User: The target is a bacterial cupin domain-containing protein.

Target sequence: MFVMNEEGKKFDLKEGIHSTIKGFGGGLMAVENKFEEGAVAPDHKHVHEQIAYIVSGEFEFSLNGEKRLLKAGDSLYAASQEEHGCVCIKAGTVLDVFSPQREDFLQR

Starting nanobody, numbered sequentially along the chain: QVQLQESGGGLVQSGGSLRLSCAASRNISSFVFMGWYRQAPGNQRELVASITDGGIIRYVDSVKGRFTISRDIAENTVYLQMNSLNPEDTAVYYCKGTLVGGGDAFSYWGKGTQVTVSS

This is the structural model for those sequences.
């Protein structure tokens, strides 16, 4: 499955967070999340393992209550049911990878 | 219910200073994000400075070294100290705060305070 830059299912995850599904196949899903400055993904948890990779911008990420500044090239791994969230400090893009795929995103 | 009220704007000459205050009707440590924004006529509202619940501060490049954001938890107030003002800083300045509840984020804005910098 090729997904070119202008392709992929789009939806707004939250106010100021614009999502594009960049690939999926049951066991994996990649989602590109473009954040506006000040946009918030509240702390939440899910069964899916997740890697968040910072493509650009600056974000305060929370993982189990510990907060850190992440910039381009930084990443986070969240295990199944680990609580996580973020605040966008400087507008940018986060690549989120889930295992297994987020079925709820396919139905959006 | 949640209210943000800006004060401290006014007319100042180039090179002068102003301190803006944003008084909150709620404990400001409850906001995951607080920021000062500004809007000049004909432009979009843009971030100037922000502070997160974790204490991470950001300034846009055009105000770095001149502006300082700070919080006073006891006074439930966020400040923007603006030094070395120039005419390009002329705008309406808005305070924003973001709360989290029920799995969602909610942003609140003040009504704004005018800052005018004369040559």
């Amino acid at each position: 499955m090729f997904v070119m830059n202008e392709e992929g299912k789009k939806f707004d995850l939250k106010e100021g967070i614009h999502s594009t599904i960049k690939g999926f196949g049951g066991g994996l899903m990649a989602v590109e999340n473009k954040f506006e400055e000040g946009a918030v993904a509240p702390d939440h948890k899910h069964v899916h393992e997740q890697i968040a990779y910072i493509v650009s911008g600056e974000f305060e990420f929370s993982l189990n209550g510990e907060k850190r500044l992440l910039k381009a090239g930084d990443s986070l791994y969240a295990a199944s049911q680990e609580e996580h969230g973020c605040v966008c400090i400087k507008a940018g893009t986060v690549l989120d990878v889930f295992s297994p795929q987020r079925e709820d995103f396919l139905q959006r | 219910q949640v209210q943000l009220q800006e004060s401290g704007g006014g007319l100042v000459q180039s090179g002068g200073s102003l301190r803006l205050s944003c008084a909150a009707s709620r404990n400001i440590s409850s906001f995951v994000f607080m920021g000062w924004y500004r809007q000049a006529p004909g432009n979009q509202r843009e971030l100037v400075a922000s502070i997160t619940d974790g204490g991470i501060i950001r300034y846009v490049d055009s105000v770095k070294g001149r502006f300082t954001i700070s919080r006073d938890i006891a006074e439930n107030t966020v400040y923007l100290q603006m030094n070395s003002l120039n005419p390009e800083d002329t705008a309406v300045y808005y305070c924003k705060g973001t709360l989290v509840g029920g799995g969602d984020a909610f942003s609140y804005w003040g009504k704004g305070t005018q800052v005018t910098v004369s040559s």

Advisor: All the structures and binding effects that follow come from computation rather than measurement.

User: Does binding get worse or better with T to M at position 52 and I to N at position 56 of the binder?

Advisor: Far worse, the prediction says. Binder T52 hydrogen-bonds to target E60 and touches I89, while binder I56 rests against target E60, L69 and I89. The variant has no reliable bound structure, so its contacts are unknown. The starting design remains the parent sequence.

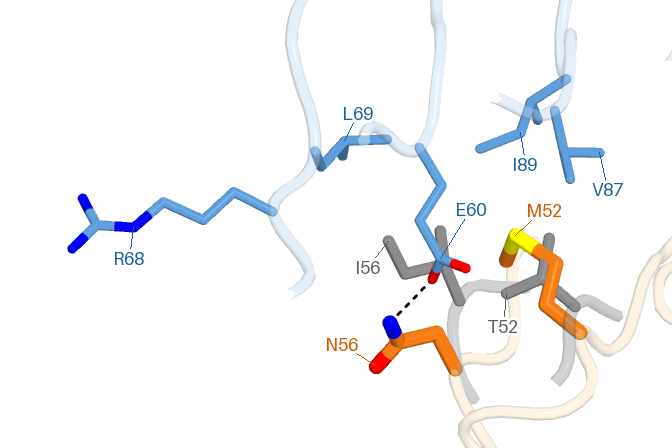
T to M at 52 and I to N at 56 near target E60, L69 and I89, with old side chains gray, new ones orange and target residues blue. Throughout, dashed lines are the polar contacts of just the one model drawn; the description keeps to bonds found in a majority of the models.

User: Is binding preserved with R to K at position 58 and D to E at position 104?

Advisor: No, predicted binding is reduced. Binder R58 forms a salt bridge with target E37, hydrogen-bonds to the I89 backbone and lies against I89 and K90. Lysine only touches I89. Since binder E104 keeps the salt bridge to target K14, losing arginine is the likelier cause.

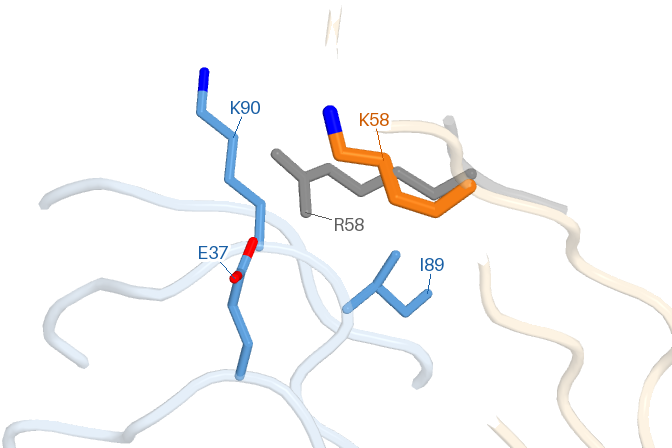
R to K at 58, with target E37, I89 and K90.

User: Where does V to K at position 32 land relative to the parent sequence?

Advisor: Above it in predicted binding, so this variant becomes the parent sequence. Valine touches target V40 and V87, whereas lysine keeps V40 and sits near the target's positive K67. Binder D53 also comes near the similarly negative target E60. These contacts don't explain the gain.

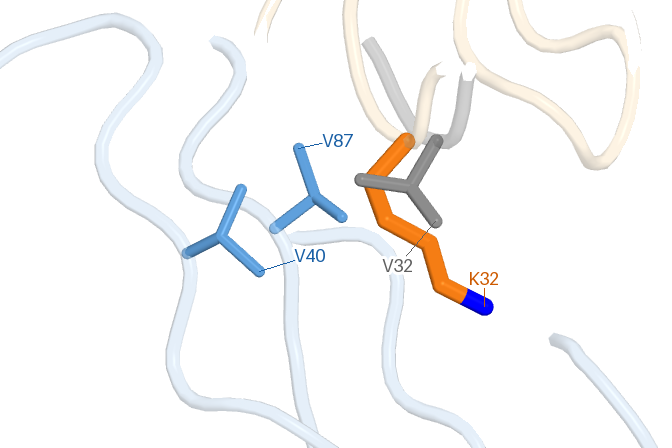
V to K at 32, with target V40 and V87.

User: Would G to L at position 54 and S to A at position 107 strengthen the binder's grip?

Advisor: No, they weaken the modelled grip. In CDR2, leucine leans on target E60 and K67 but lacks glycine's backbone hydrogen bond to E60. In CDR3, alanine loses serine's faint contact with target E15. Binder I56 also leaves target L69, and binder R58 loses its hydrogen bond to target I89, so the added bulk may displace CDR2.

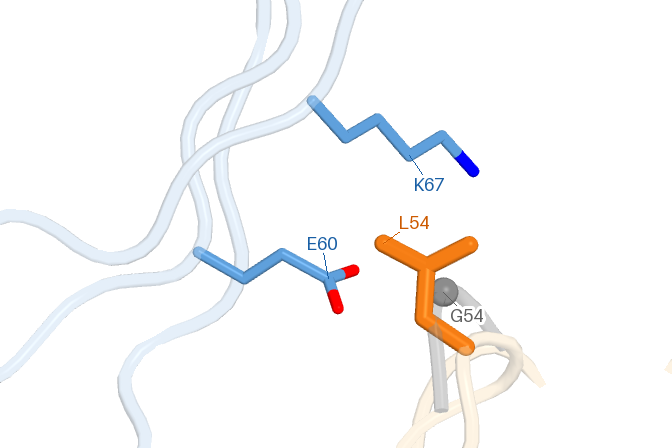
G to L at 54, with target E60 and K67.

User: Is binding worse or better with G to E at position 54 and V to W at position 100?

Advisor: Far worse, most likely, as no dependable complex is predicted. In the parent sequence, the G54 backbone bonds to target E60, and binder V100 meets target P42. Glutamate might repel E60 and tryptophan might crowd P42, but their effects can't be separated.

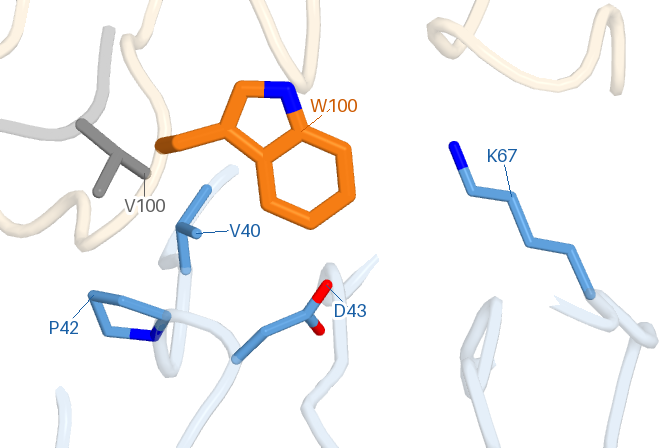
V to W at 100, laid onto the parent sequence's pose, with target V40, P42 and D43.

User: Does binding hold up with K to V at position 32 and R to N at position 58?

Advisor: No, it is predicted to drop. Valine regains target V87 but undoes the earlier favorable substitution. Asparagine keeps arginine's contacts with target I89 and K90 but, being neutral, loses the salt bridge to E37. Binder G54 also loses its bond to target E60, and binder K64 approaches the like charge of target K90.

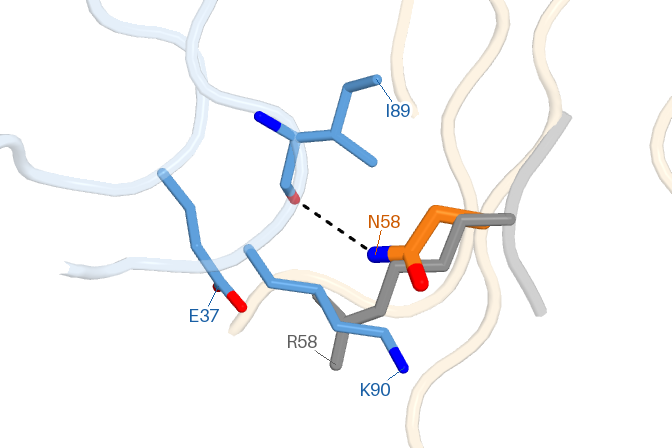
R to N at 58, with target E37, I89 and K90.

User: Where does the variant with T to I at position 52 and G to S at position 54 land?

Advisor: Above the parent sequence in the predictions, and both substitutions carry forward. Isoleucine gives up threonine's hydrogen bond to target E60 but still touches E60 and I89, and adds V87. Serine bonds to E60, as glycine's backbone did. The pair plausibly covers more nonpolar surface while leaving that acid a partner. Elsewhere, binder F33 gains target E37, binder I56 leaves target E60 and L69, and binder R58 loses its hydrogen bond to target I89.

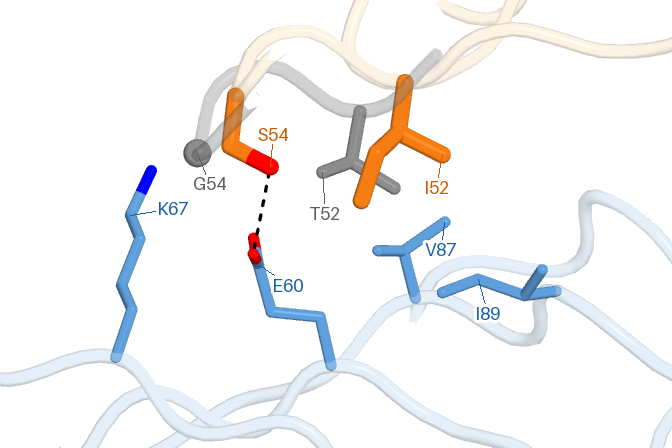
T to I at 52 and G to S at 54, with target E60, V87 and I89.

User: Would K to Y at position 32 and D to Y at position 104 tighten the grip?

Advisor: No, the expected grip is far weaker, and the variant can't be placed reliably. Binder K32 touches target V40, and binder D104 pairs with target K14. Tyrosine can't form that salt bridge, which may account for part of the loss.

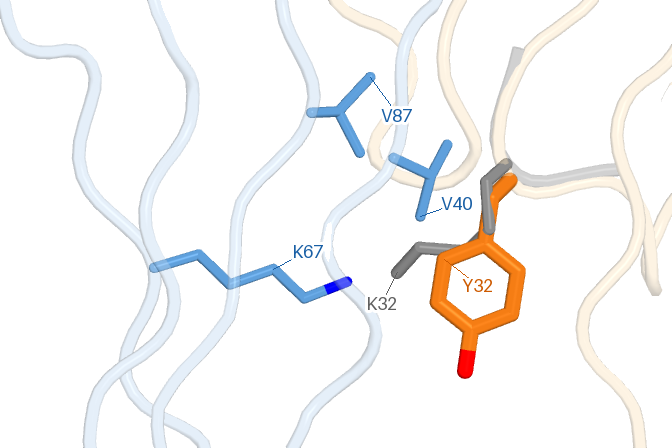
K to Y at 32, with target V40, K67 and V87.

User: Is binding preserved with T to W at position 98 and F to H at position 106?

Advisor: Yes, predicted binding is essentially preserved, and the parent sequence stays. Threonine touches target V40, while tryptophan reaches E15, G38 and A39 and hydrogen-bonds to the E37 backbone. Histidine bonds to target E15, which phenylalanine only grazes. Binder V100 gains target V40, but binder D53 loses its salt bridge to target K67, so gains and losses may cancel.

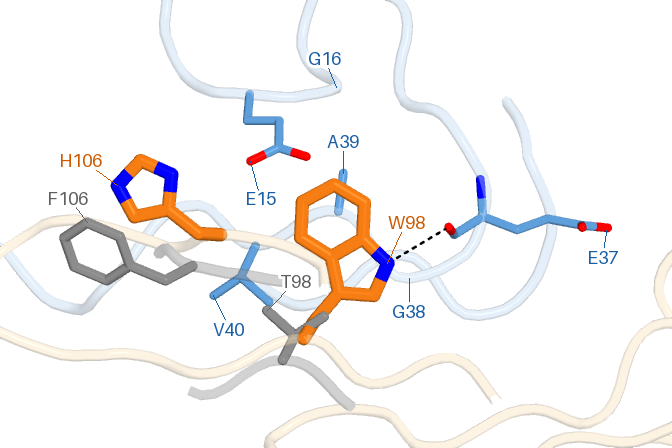
T to W at 98 and F to H at 106, with target E15, E37, G38, A39 and V40.

User: Does binding get worse or better with F to S at position 33?

Advisor: Far worse in the prediction, with no trustworthy bound arrangement. Binder F33, in CDR1, lies across target E37, G38 and V87. Glycine lets a flat ring approach the backbone closely, and a small polar serine probably leaves that patch uncovered.

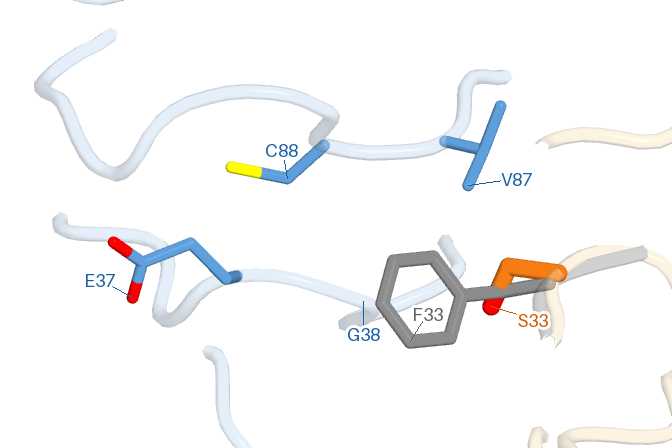
F to S at 33, laid onto the parent sequence's pose, with target E37, G38 and V87.

User: Is binding maintained with F to W at position 33 and I to P at position 52?

Advisor: No, computed binding falls sharply, and the new contacts are uncertain. Tryptophan may not fit phenylalanine's place over target E37, G38 and V87. Proline may distort CDR2 where isoleucine meets target E60, V87 and I89. Either could be responsible.

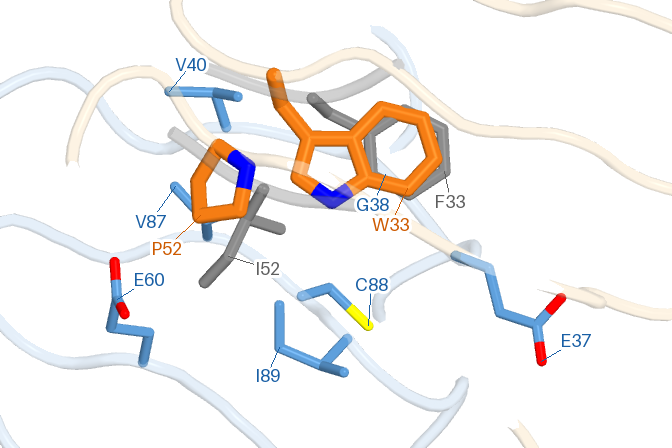
F to W at 33 and I to P at 52, with target G38, E60, V87 and I89.

User: Where do F to M at position 33 and A to R at position 105 put the binder relative to the parent sequence?

Advisor: Far below it, with no convincing complex predicted. Methionine removes the ring covering target G38 and V87, and arginine puts a long, charged side chain where alanine meets the target's nonpolar V40. Both are plausible costs.

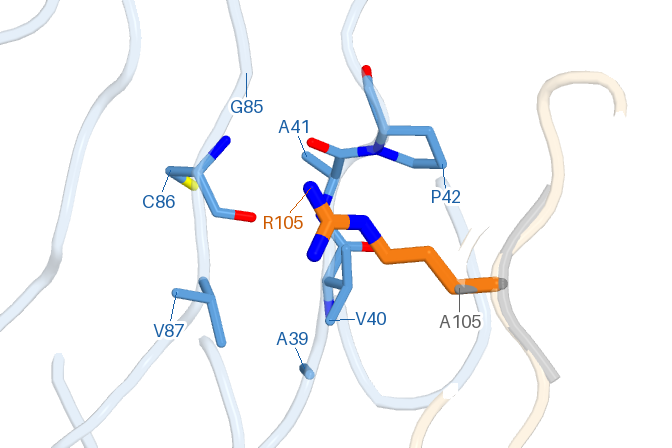
A to R at 105, laid onto the parent sequence's pose, with target V40, P42 and V87.

User: Would G to R at position 103 and D to E at position 104 strengthen the grip?

Advisor: No, modelled binding stays roughly where it is, and neither is kept. Both positions hold target K14 as before, 103 by a backbone hydrogen bond and 104 by a salt bridge. Binder R58 switches its salt bridge from target E37 to target E58, binder Y37 bonds to the target E37 backbone, and binder I56 leaves target I89.

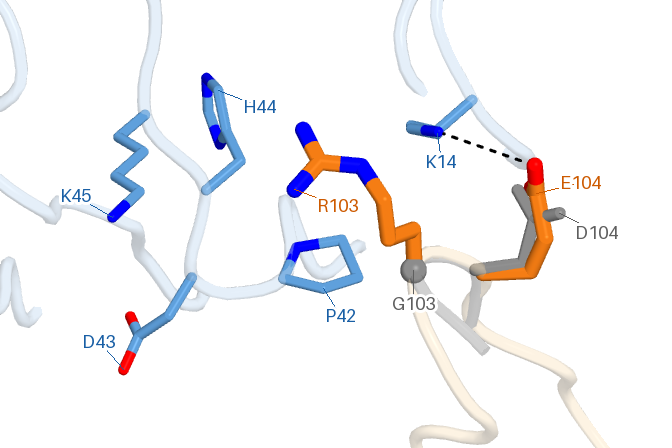
G to R at 103 and D to E at 104, with target K14, P42 and D43.

User: Is binding worse or better with V to M at position 100 and D to H at position 104?

Advisor: It is predicted to be far worse. Methionine keeps valine's contact with target P42 and adds V40, but histidine merely brushes K14 and P42, losing aspartate's salt bridge. Binder R58 also loses its bridge to target E37, and binder I56 leaves target I89. With glutamate tolerated at 104, this suggests the negative charge matters, though no variant isolates it.

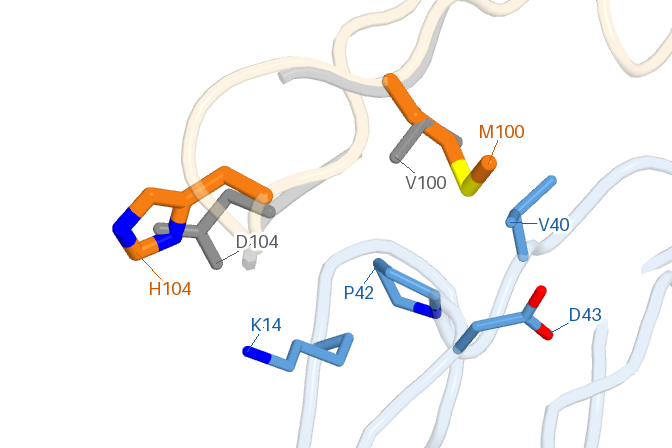
V to M at 100 and D to H at 104, with target K14, V40 and P42.

User: Is binding preserved with T to D at position 98 and G to W at position 103?

Advisor: No, expected binding is greatly reduced, and no reliable complex emerges. Aspartate puts a charge where threonine touches target V40, which may be costly. Tryptophan might disturb glycine's backbone bond to target K14, although arginine at that position retains it.

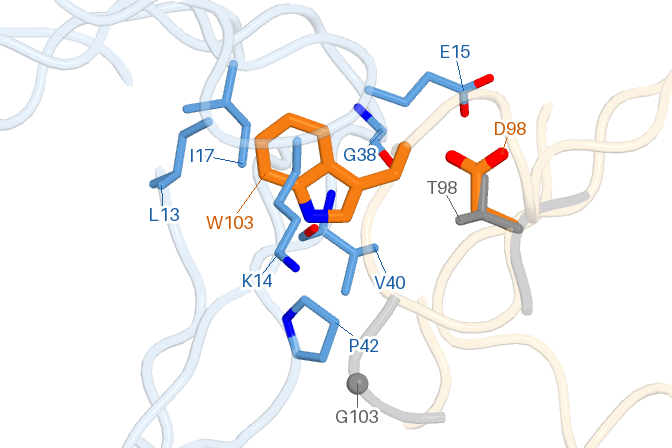
T to D at 98 and G to W at 103, laid onto the parent sequence's pose, with target K14, E15 and V40.

User: Where does the variant with T to V at position 98 and A to P at position 105 land?

Advisor: Above the parent sequence in predicted binding, so it takes over. Valine keeps threonine's contact with target V40, with a methyl in place of the hydroxyl. Proline keeps alanine's contact with V40 and adds target K14 and P42, though binder I52 leaves target V87. A closer nonpolar match or a stiffer CDR3 could explain the gain, which belongs to the pair.

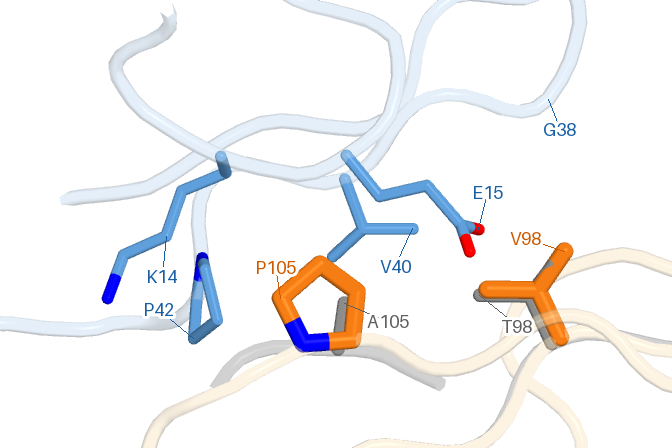
T to V at 98 and A to P at 105, with target K14, V40 and P42.

User: Would V to Y at position 100 strengthen the grip?

Advisor: No, it weakens the predicted grip, so valine stays. Both side chains touch target P42, but with tyrosine, binder G103 and P105 lose their hold on target K14. The larger ring may shift CDR3, and new contacts from binder I52 to target V87 and binder V98 to target G38 apparently don't compensate.

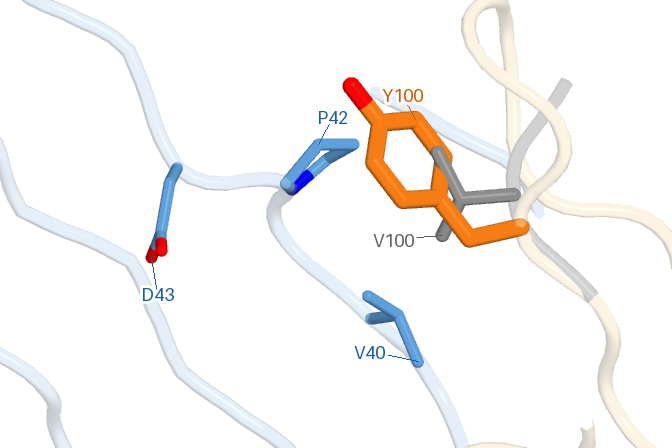
V to Y at 100, with target V40, P42 and D43.

User: Which design is best overall?

Advisor: The one combining V to K at position 32, T to I at 52, G to S at 54, T to V at 98 and A to P at 105. It is predicted to bind far better than the start, and its interface is modelled with confidence.

Its sequence is: QVQLQESGGGLVQSGGSLRLSCAASRNISSFKFMGWYRQAPGNQRELVASIIDSGIIRYVDSVKGRFTISRDIAENTVYLQMNSLNPEDTAVYYCKGVLVGGGDPFSYWGKGTQVTVSS

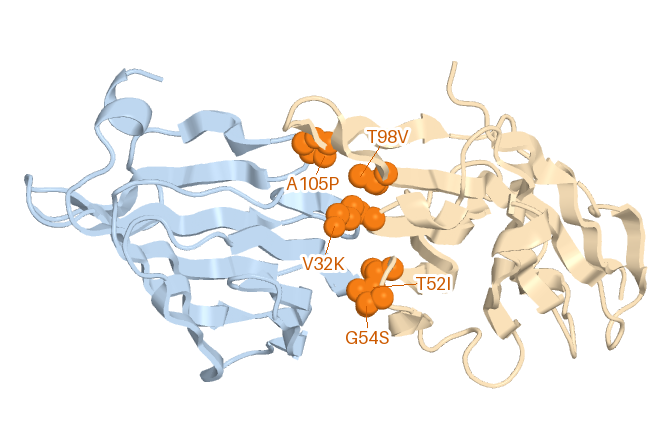
The whole final complex, with the target pale blue, the binder pale orange and side chains that differ from the start as orange spheres.

User: What does this target want from a binder?

Advisor: The predictions favor close nonpolar contact with the target's strands: binder F33 over target G38 and V87, binder I52 and I56 against target I89, and compact binder V98, V100 and P105 across target V40 and the nearby loop residue P42. Lysine at 32 is preferred to valine, for unclear reasons.

Around that patch, they favor partners for the target's charges: arginine at 58 for target E37, a small hydrogen-bonding residue at 54 for target E60, and an acid at 104, supported by the backbone at 103, for target K14.

They argue against serine at 33 and tyrosine at 100, each tested alone. From paired substitutions, and so less certainly, they also disfavor other replacements for F33, leucine or glutamate at 54, charges at 98 or 105, and giving up the arginine at 58 or the acid at 104.